User: The target is the glycine cleavage system transcriptional repressor from Gammaproteobacteria.

Target sequence: MKQSIVISVLGEDSPGLVESLSKLVVAHQGDWVESRMASLAGQFAGILQVDLPIDQVQPFSQALEQADFGLKVIFEAAVTDATQAPMKTYQLELVGQDRPGIIHKLSSVLAQLNVNVDELETEVVEASMSGEHLFKASIRIEVSAADGADAIADALEAIANELIVDIELAES

Starting minibinder: EYYLYVEGDREPRAFSVYVRDEDGSLIISRRARLVYENDDGNWYRTLRLRLPRGQTLYLEVVFR

Model: Every structure and binding verdict here is a prediction from a modelled interface, not a measurement.

User: The first step is R to V at position 45, where the binder's arginine forms a salt bridge with target D166. Is binding preserved?

Model: No, predicted binding is reduced. Valine makes no lasting target contact. Binder R33 gains contacts with target I164 and D166, but these apparently cannot replace the salt bridge. The starting design remains the incumbent, the best so far.

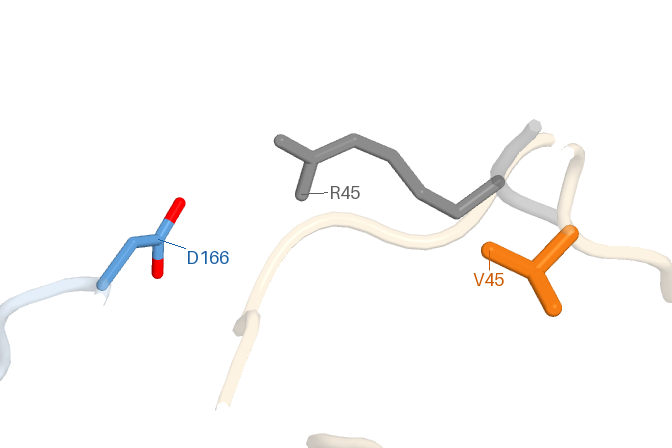
R to V at position 45 beside target D166, with the old side chain gray, the new one orange and target residues blue. Here and below, any dashes link polar atoms that lie close in one sampled model; only those that persist from model to model count as bonds in the text.

User: Binder R31 lies against target E157 and A160, forms a salt bridge with E157, hydrogen-bonds to N161 and pairs backbones with I167. Does R to K at position 31 strengthen or weaken the complex?

Model: It weakens the modelled complex, so R31 stays. Lysine keeps the packing and backbone pairing but loses the salt bridge and the N161 bond, while binder Y18 loses its hydrogen bond to target E157. Positive charge alone seems insufficient here.

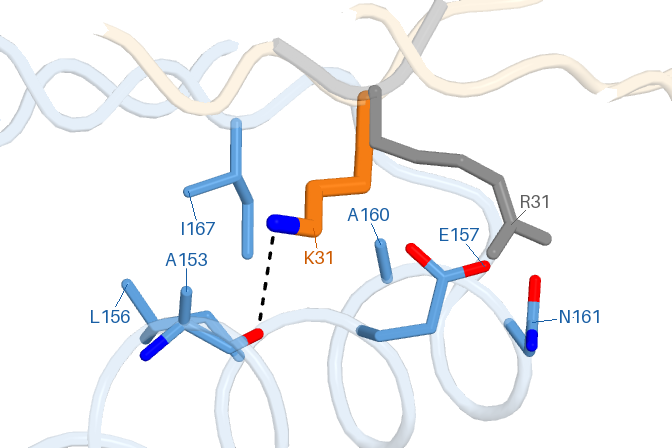
R to K at position 31, near target E157, A160, N161 and I167.

User: Tell me what R to G at position 31, removing that same side chain, does to affinity.

Model: It lowers predicted affinity sharply, and the incumbent stands. Glycine retains only the backbone pairing with target I167. Stripping away the side chain probably leaves the target's helix uncovered and loosens the binder's strand.

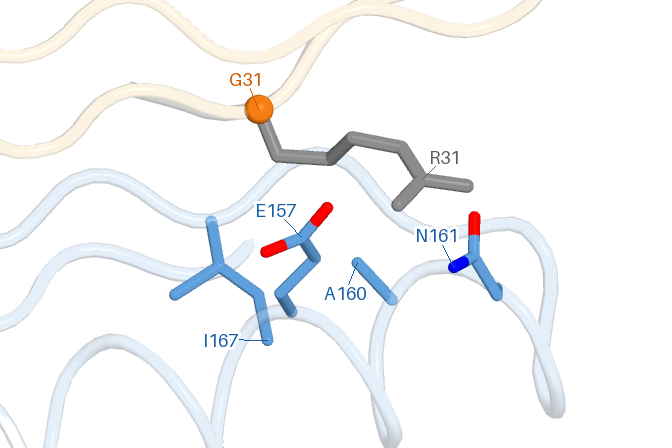
R to G at position 31, with target E157, A160, N161 and I167.

User: Binder S29 pairs backbones with target L169. Sort S to T at position 29 into stronger binder, weaker binder or no change.

Model: Weaker binder, by prediction, so serine stays. Threonine keeps the pairing and leans on L169, but binder Y18 loses its bond to target E157. The branched side chain may be too bulky for this spot.

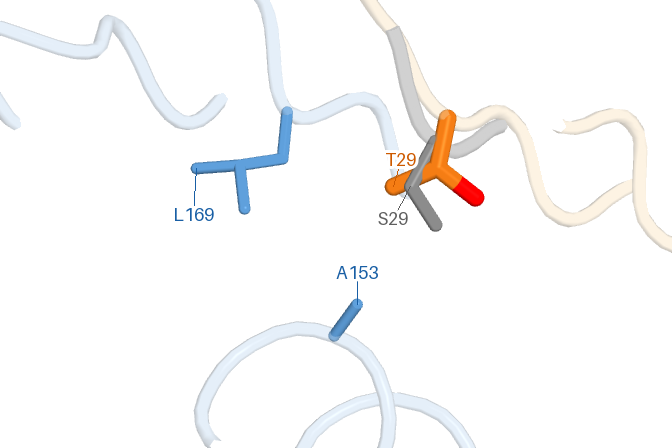
S to T at position 29, with target A153 and L169.

User: Binder R30 rests against target E168 and forms a salt bridge with it. After R to L at position 30, is binding more or less avid?

Model: More avid, the prediction suggests, and this becomes the incumbent. Leucine still lies against E168 without the charge pair, and binder R33 gains contacts with target I164 and D166. Leucine may cover the glutamate's nonpolar stem while being less flexible than arginine.

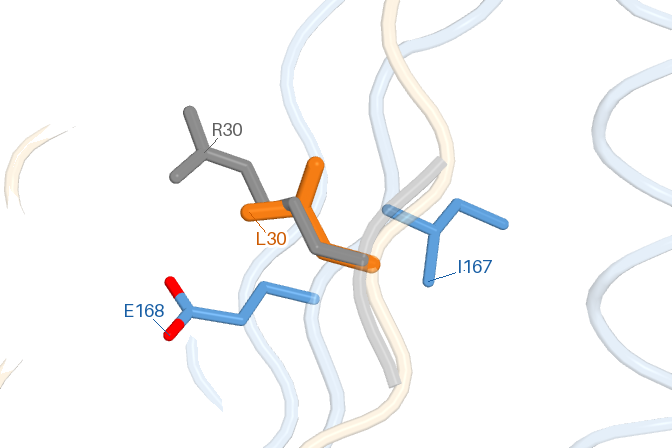
R to L at position 30, with target I167 and E168.

User: The binder's terminal R64 forms a salt bridge with target E157. Is binding preserved with R to E at position 64?

Model: Yes, it is essentially preserved in the model, and the incumbent stays. Glutamate only grazes E157, and binder R33 loses its backbone bond to target D166. A salt bridge from a mobile chain end probably contributes little.

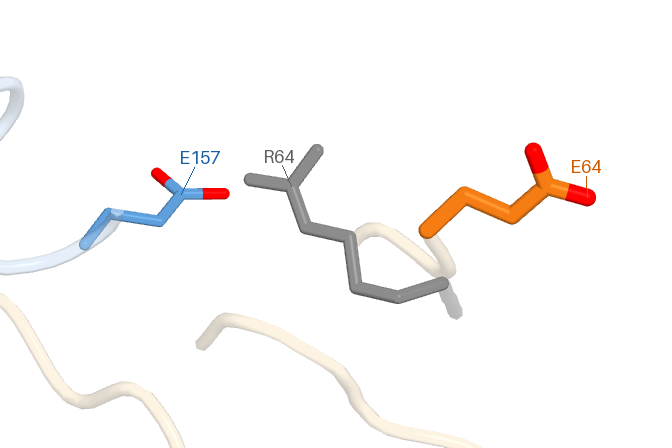
R to E at position 64, with target E157.

User: Binder R31 still touches target E157, A160, N161 and I167. Does R to F at position 31 strengthen or weaken the complex?

Model: It strengthens the predicted complex, so F31 joins L30 in the incumbent. The ring lies against E157, A160 and N161, the backbone pairing with I167 holds, and binder R33 trades its bond to target D166 for one to N161. Given the lysine and glycine results, a broad, flat side chain seems to matter more than charge.

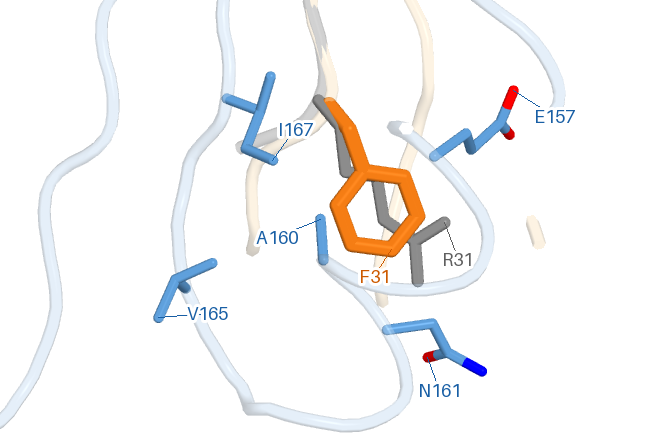
R to F at position 31, near target E157, A160, N161 and I167.

User: In a binder loop, L26 touches target A149 and makes a backbone hydrogen bond to Y90. What does L to I at position 26 do to affinity?

Model: It leaves computed affinity about unchanged, so leucine stays. Isoleucine keeps those contacts and reaches target D150, but binder I28 parts from target A170 and binder R33 loses a bond to target N161. The gains and losses may cancel.

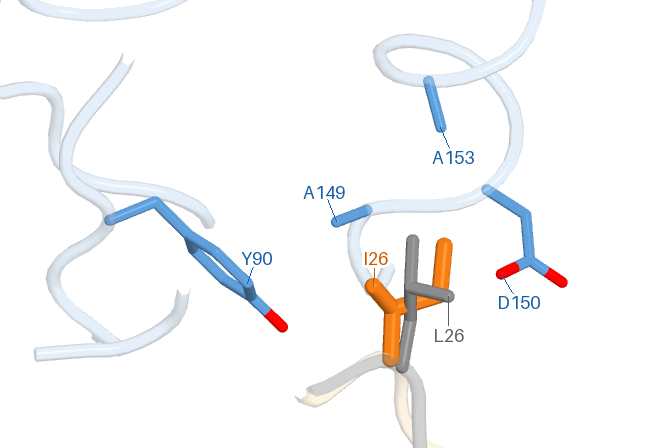
L to I at position 26, near target Y90, A149 and D150.

User: Binder R33 hydrogen-bonds to target N161 and sits against I164. Is R to Y at position 33 stronger, weaker or no change?

Model: No change is predicted, and arginine stays. Tyrosine still meets I164 and bonds to the backbone of target A160 instead, apparently an even trade.

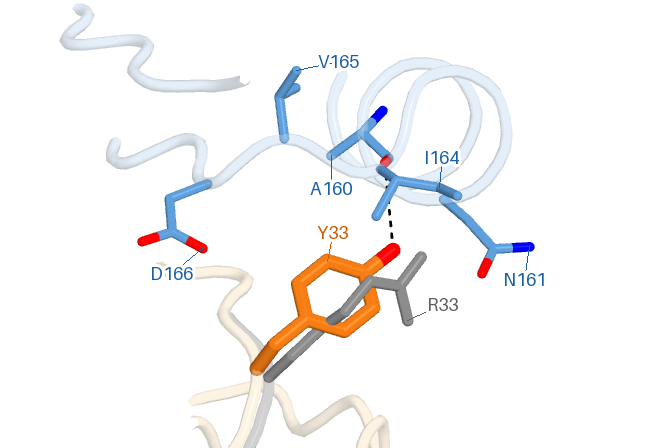
R to Y at position 33, near target A160, N161 and I164.

User: Binder loop residue S25 hydrogen-bonds to target K88. After S to R at position 25, does the binder hold on more or less avidly?

Model: Apparently neither; modelled binding looks unchanged, and serine stays. Arginine forms a salt bridge with target E171 but brings its positive charge near K88, so repulsion may offset attraction.

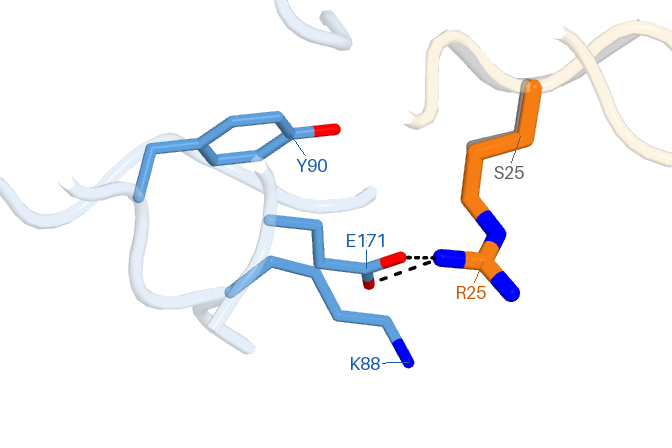
S to R at position 25, with target K88, Y90 and E171.

User: Is binding preserved with S to A at position 29, where the binder's serine pairs backbones with target L169?

Model: Preserved and improved, according to the prediction, so A29 enters the incumbent. The pairing persists, while binder F31 leaves target N161 and gains A153, L156 and I167. A small nonpolar residue, unlike threonine, may let the nearby ring settle into a more hydrophobic site.

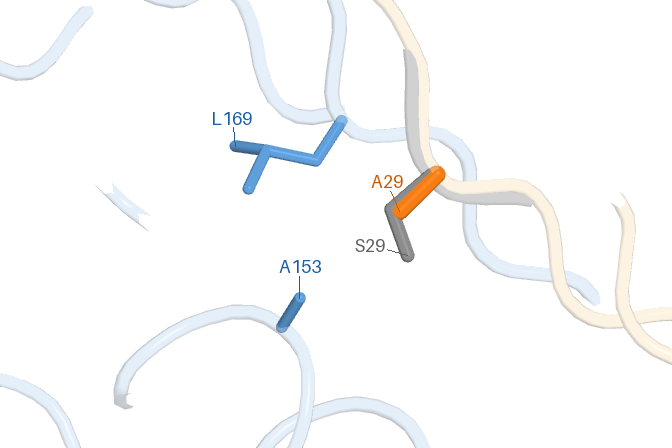
S to A at position 29, with target A153 and L169.

User: In this incumbent, binder S25 still bonds to target K88. Does S to R at position 25 now strengthen or weaken the complex?

Model: It does neither in the model, and the replacement is set aside. Arginine again pairs with target E171 while sitting near K88, probably the same compromise.

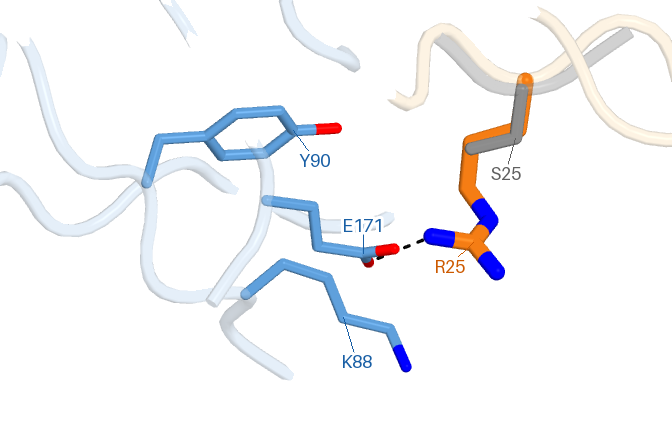
S to R at position 25 on the updated incumbent, with target K88, Y90 and E171.

User: Binder E37, on another strand, has no lasting contact with the target. Tell me what E to L at position 37 does to affinity.

Model: It leaves expected affinity unchanged, so glutamate stays. Leucine does not engage the target either, which likely explains the result.

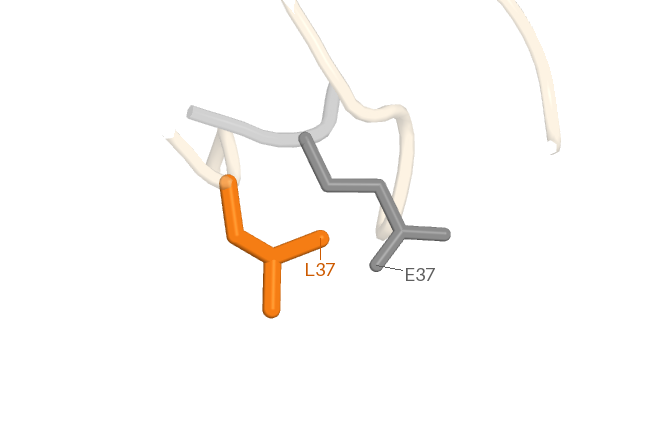
E to L at position 37, with the old binder laid onto the new pose and no target residue close enough to draw.

User: Binder E1 also lies clear of the target. Which bin fits E to S at position 1: stronger, weaker or no change?

Model: No change, as computed, and the incumbent stands. Serine seems equally remote from the interface.

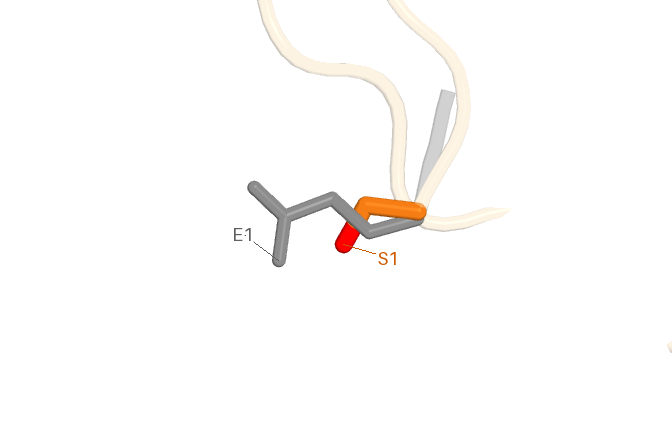
E to S at position 1, with no target residue near enough to show.

User: Binder A14 just brushes target N161. After A to P at position 14, is binding more or less avid?

Model: Apparently neither; predicted binding holds level, and alanine stays. Proline makes the same glancing contact. It often disrupts strands, and the contacts do not explain why this strand tolerates it.

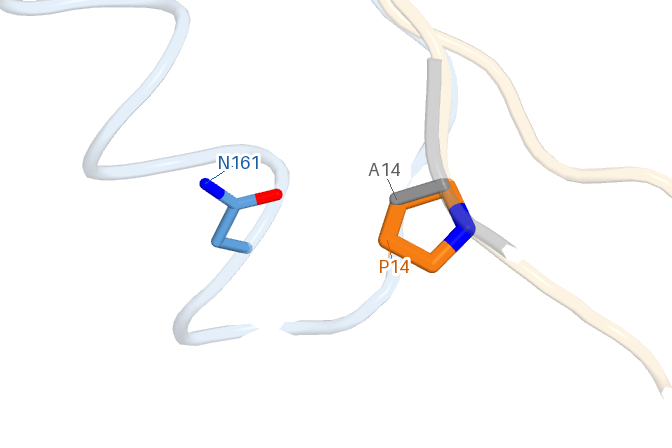
A to P at position 14, with target N161.

User: Binder R33 now rests against target I164. Is binding preserved with R to M at position 33?

Model: Yes, essentially preserved in the prediction, so this step leaves the incumbent in place. Methionine touches target A160, I164 and V165 and makes a backbone hydrogen bond to D166. Why the added contacts bring no gain is unclear.

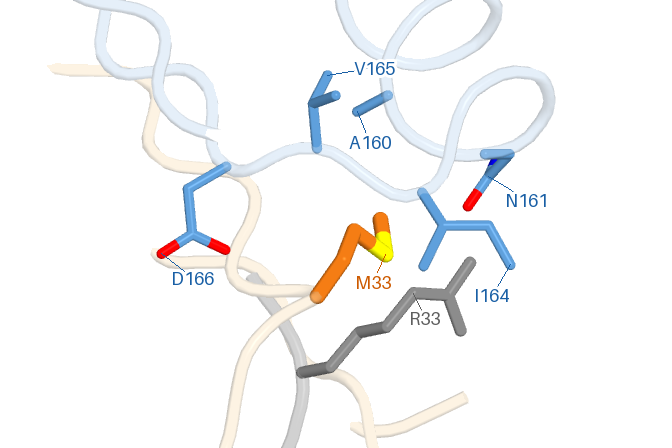
R to M at position 33, near target A160, I164, V165 and D166.

User: Which design is best overall, and what does this target want from a binder?

Model: The best carries S to A at position 29, R to L at position 30 and R to F at position 31. It is predicted to bind far better than the start, with a confidently modelled interface.

Final sequence: EYYLYVEGDREPRAFSVYVRDEDGSLIIALFARLVYENDDGNWYRTLRLRLPRGQTLYLEVVFR

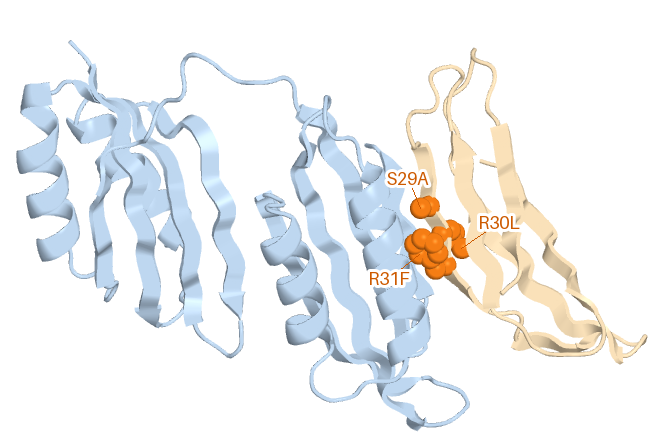
The whole final complex, with the target pale blue, the binder pale orange and side chains that differ from the start as orange spheres.

The predictions favor a binder strand whose positions 27, 29 and 31 pair backbones with target E171, L169 and I167. Along it, they prefer a small alanine at 29, a nonpolar leucine at 30 against target E168, and an aromatic ring at 31 against target A153, L156, E157 and I167.

Around that core, they favor keeping binder R45 opposite target D166. Binder S16 and Y18 bond to target E157, and binder R20 pairs with target D150, though no step tests them directly. The replacements at binder positions 1, 14, 25, 26, 33, 37 and 64 make little predicted difference, even when they add contacts. The choices to avoid, by these predictions, are threonine at 29, valine at 45, and lysine or especially glycine at 31.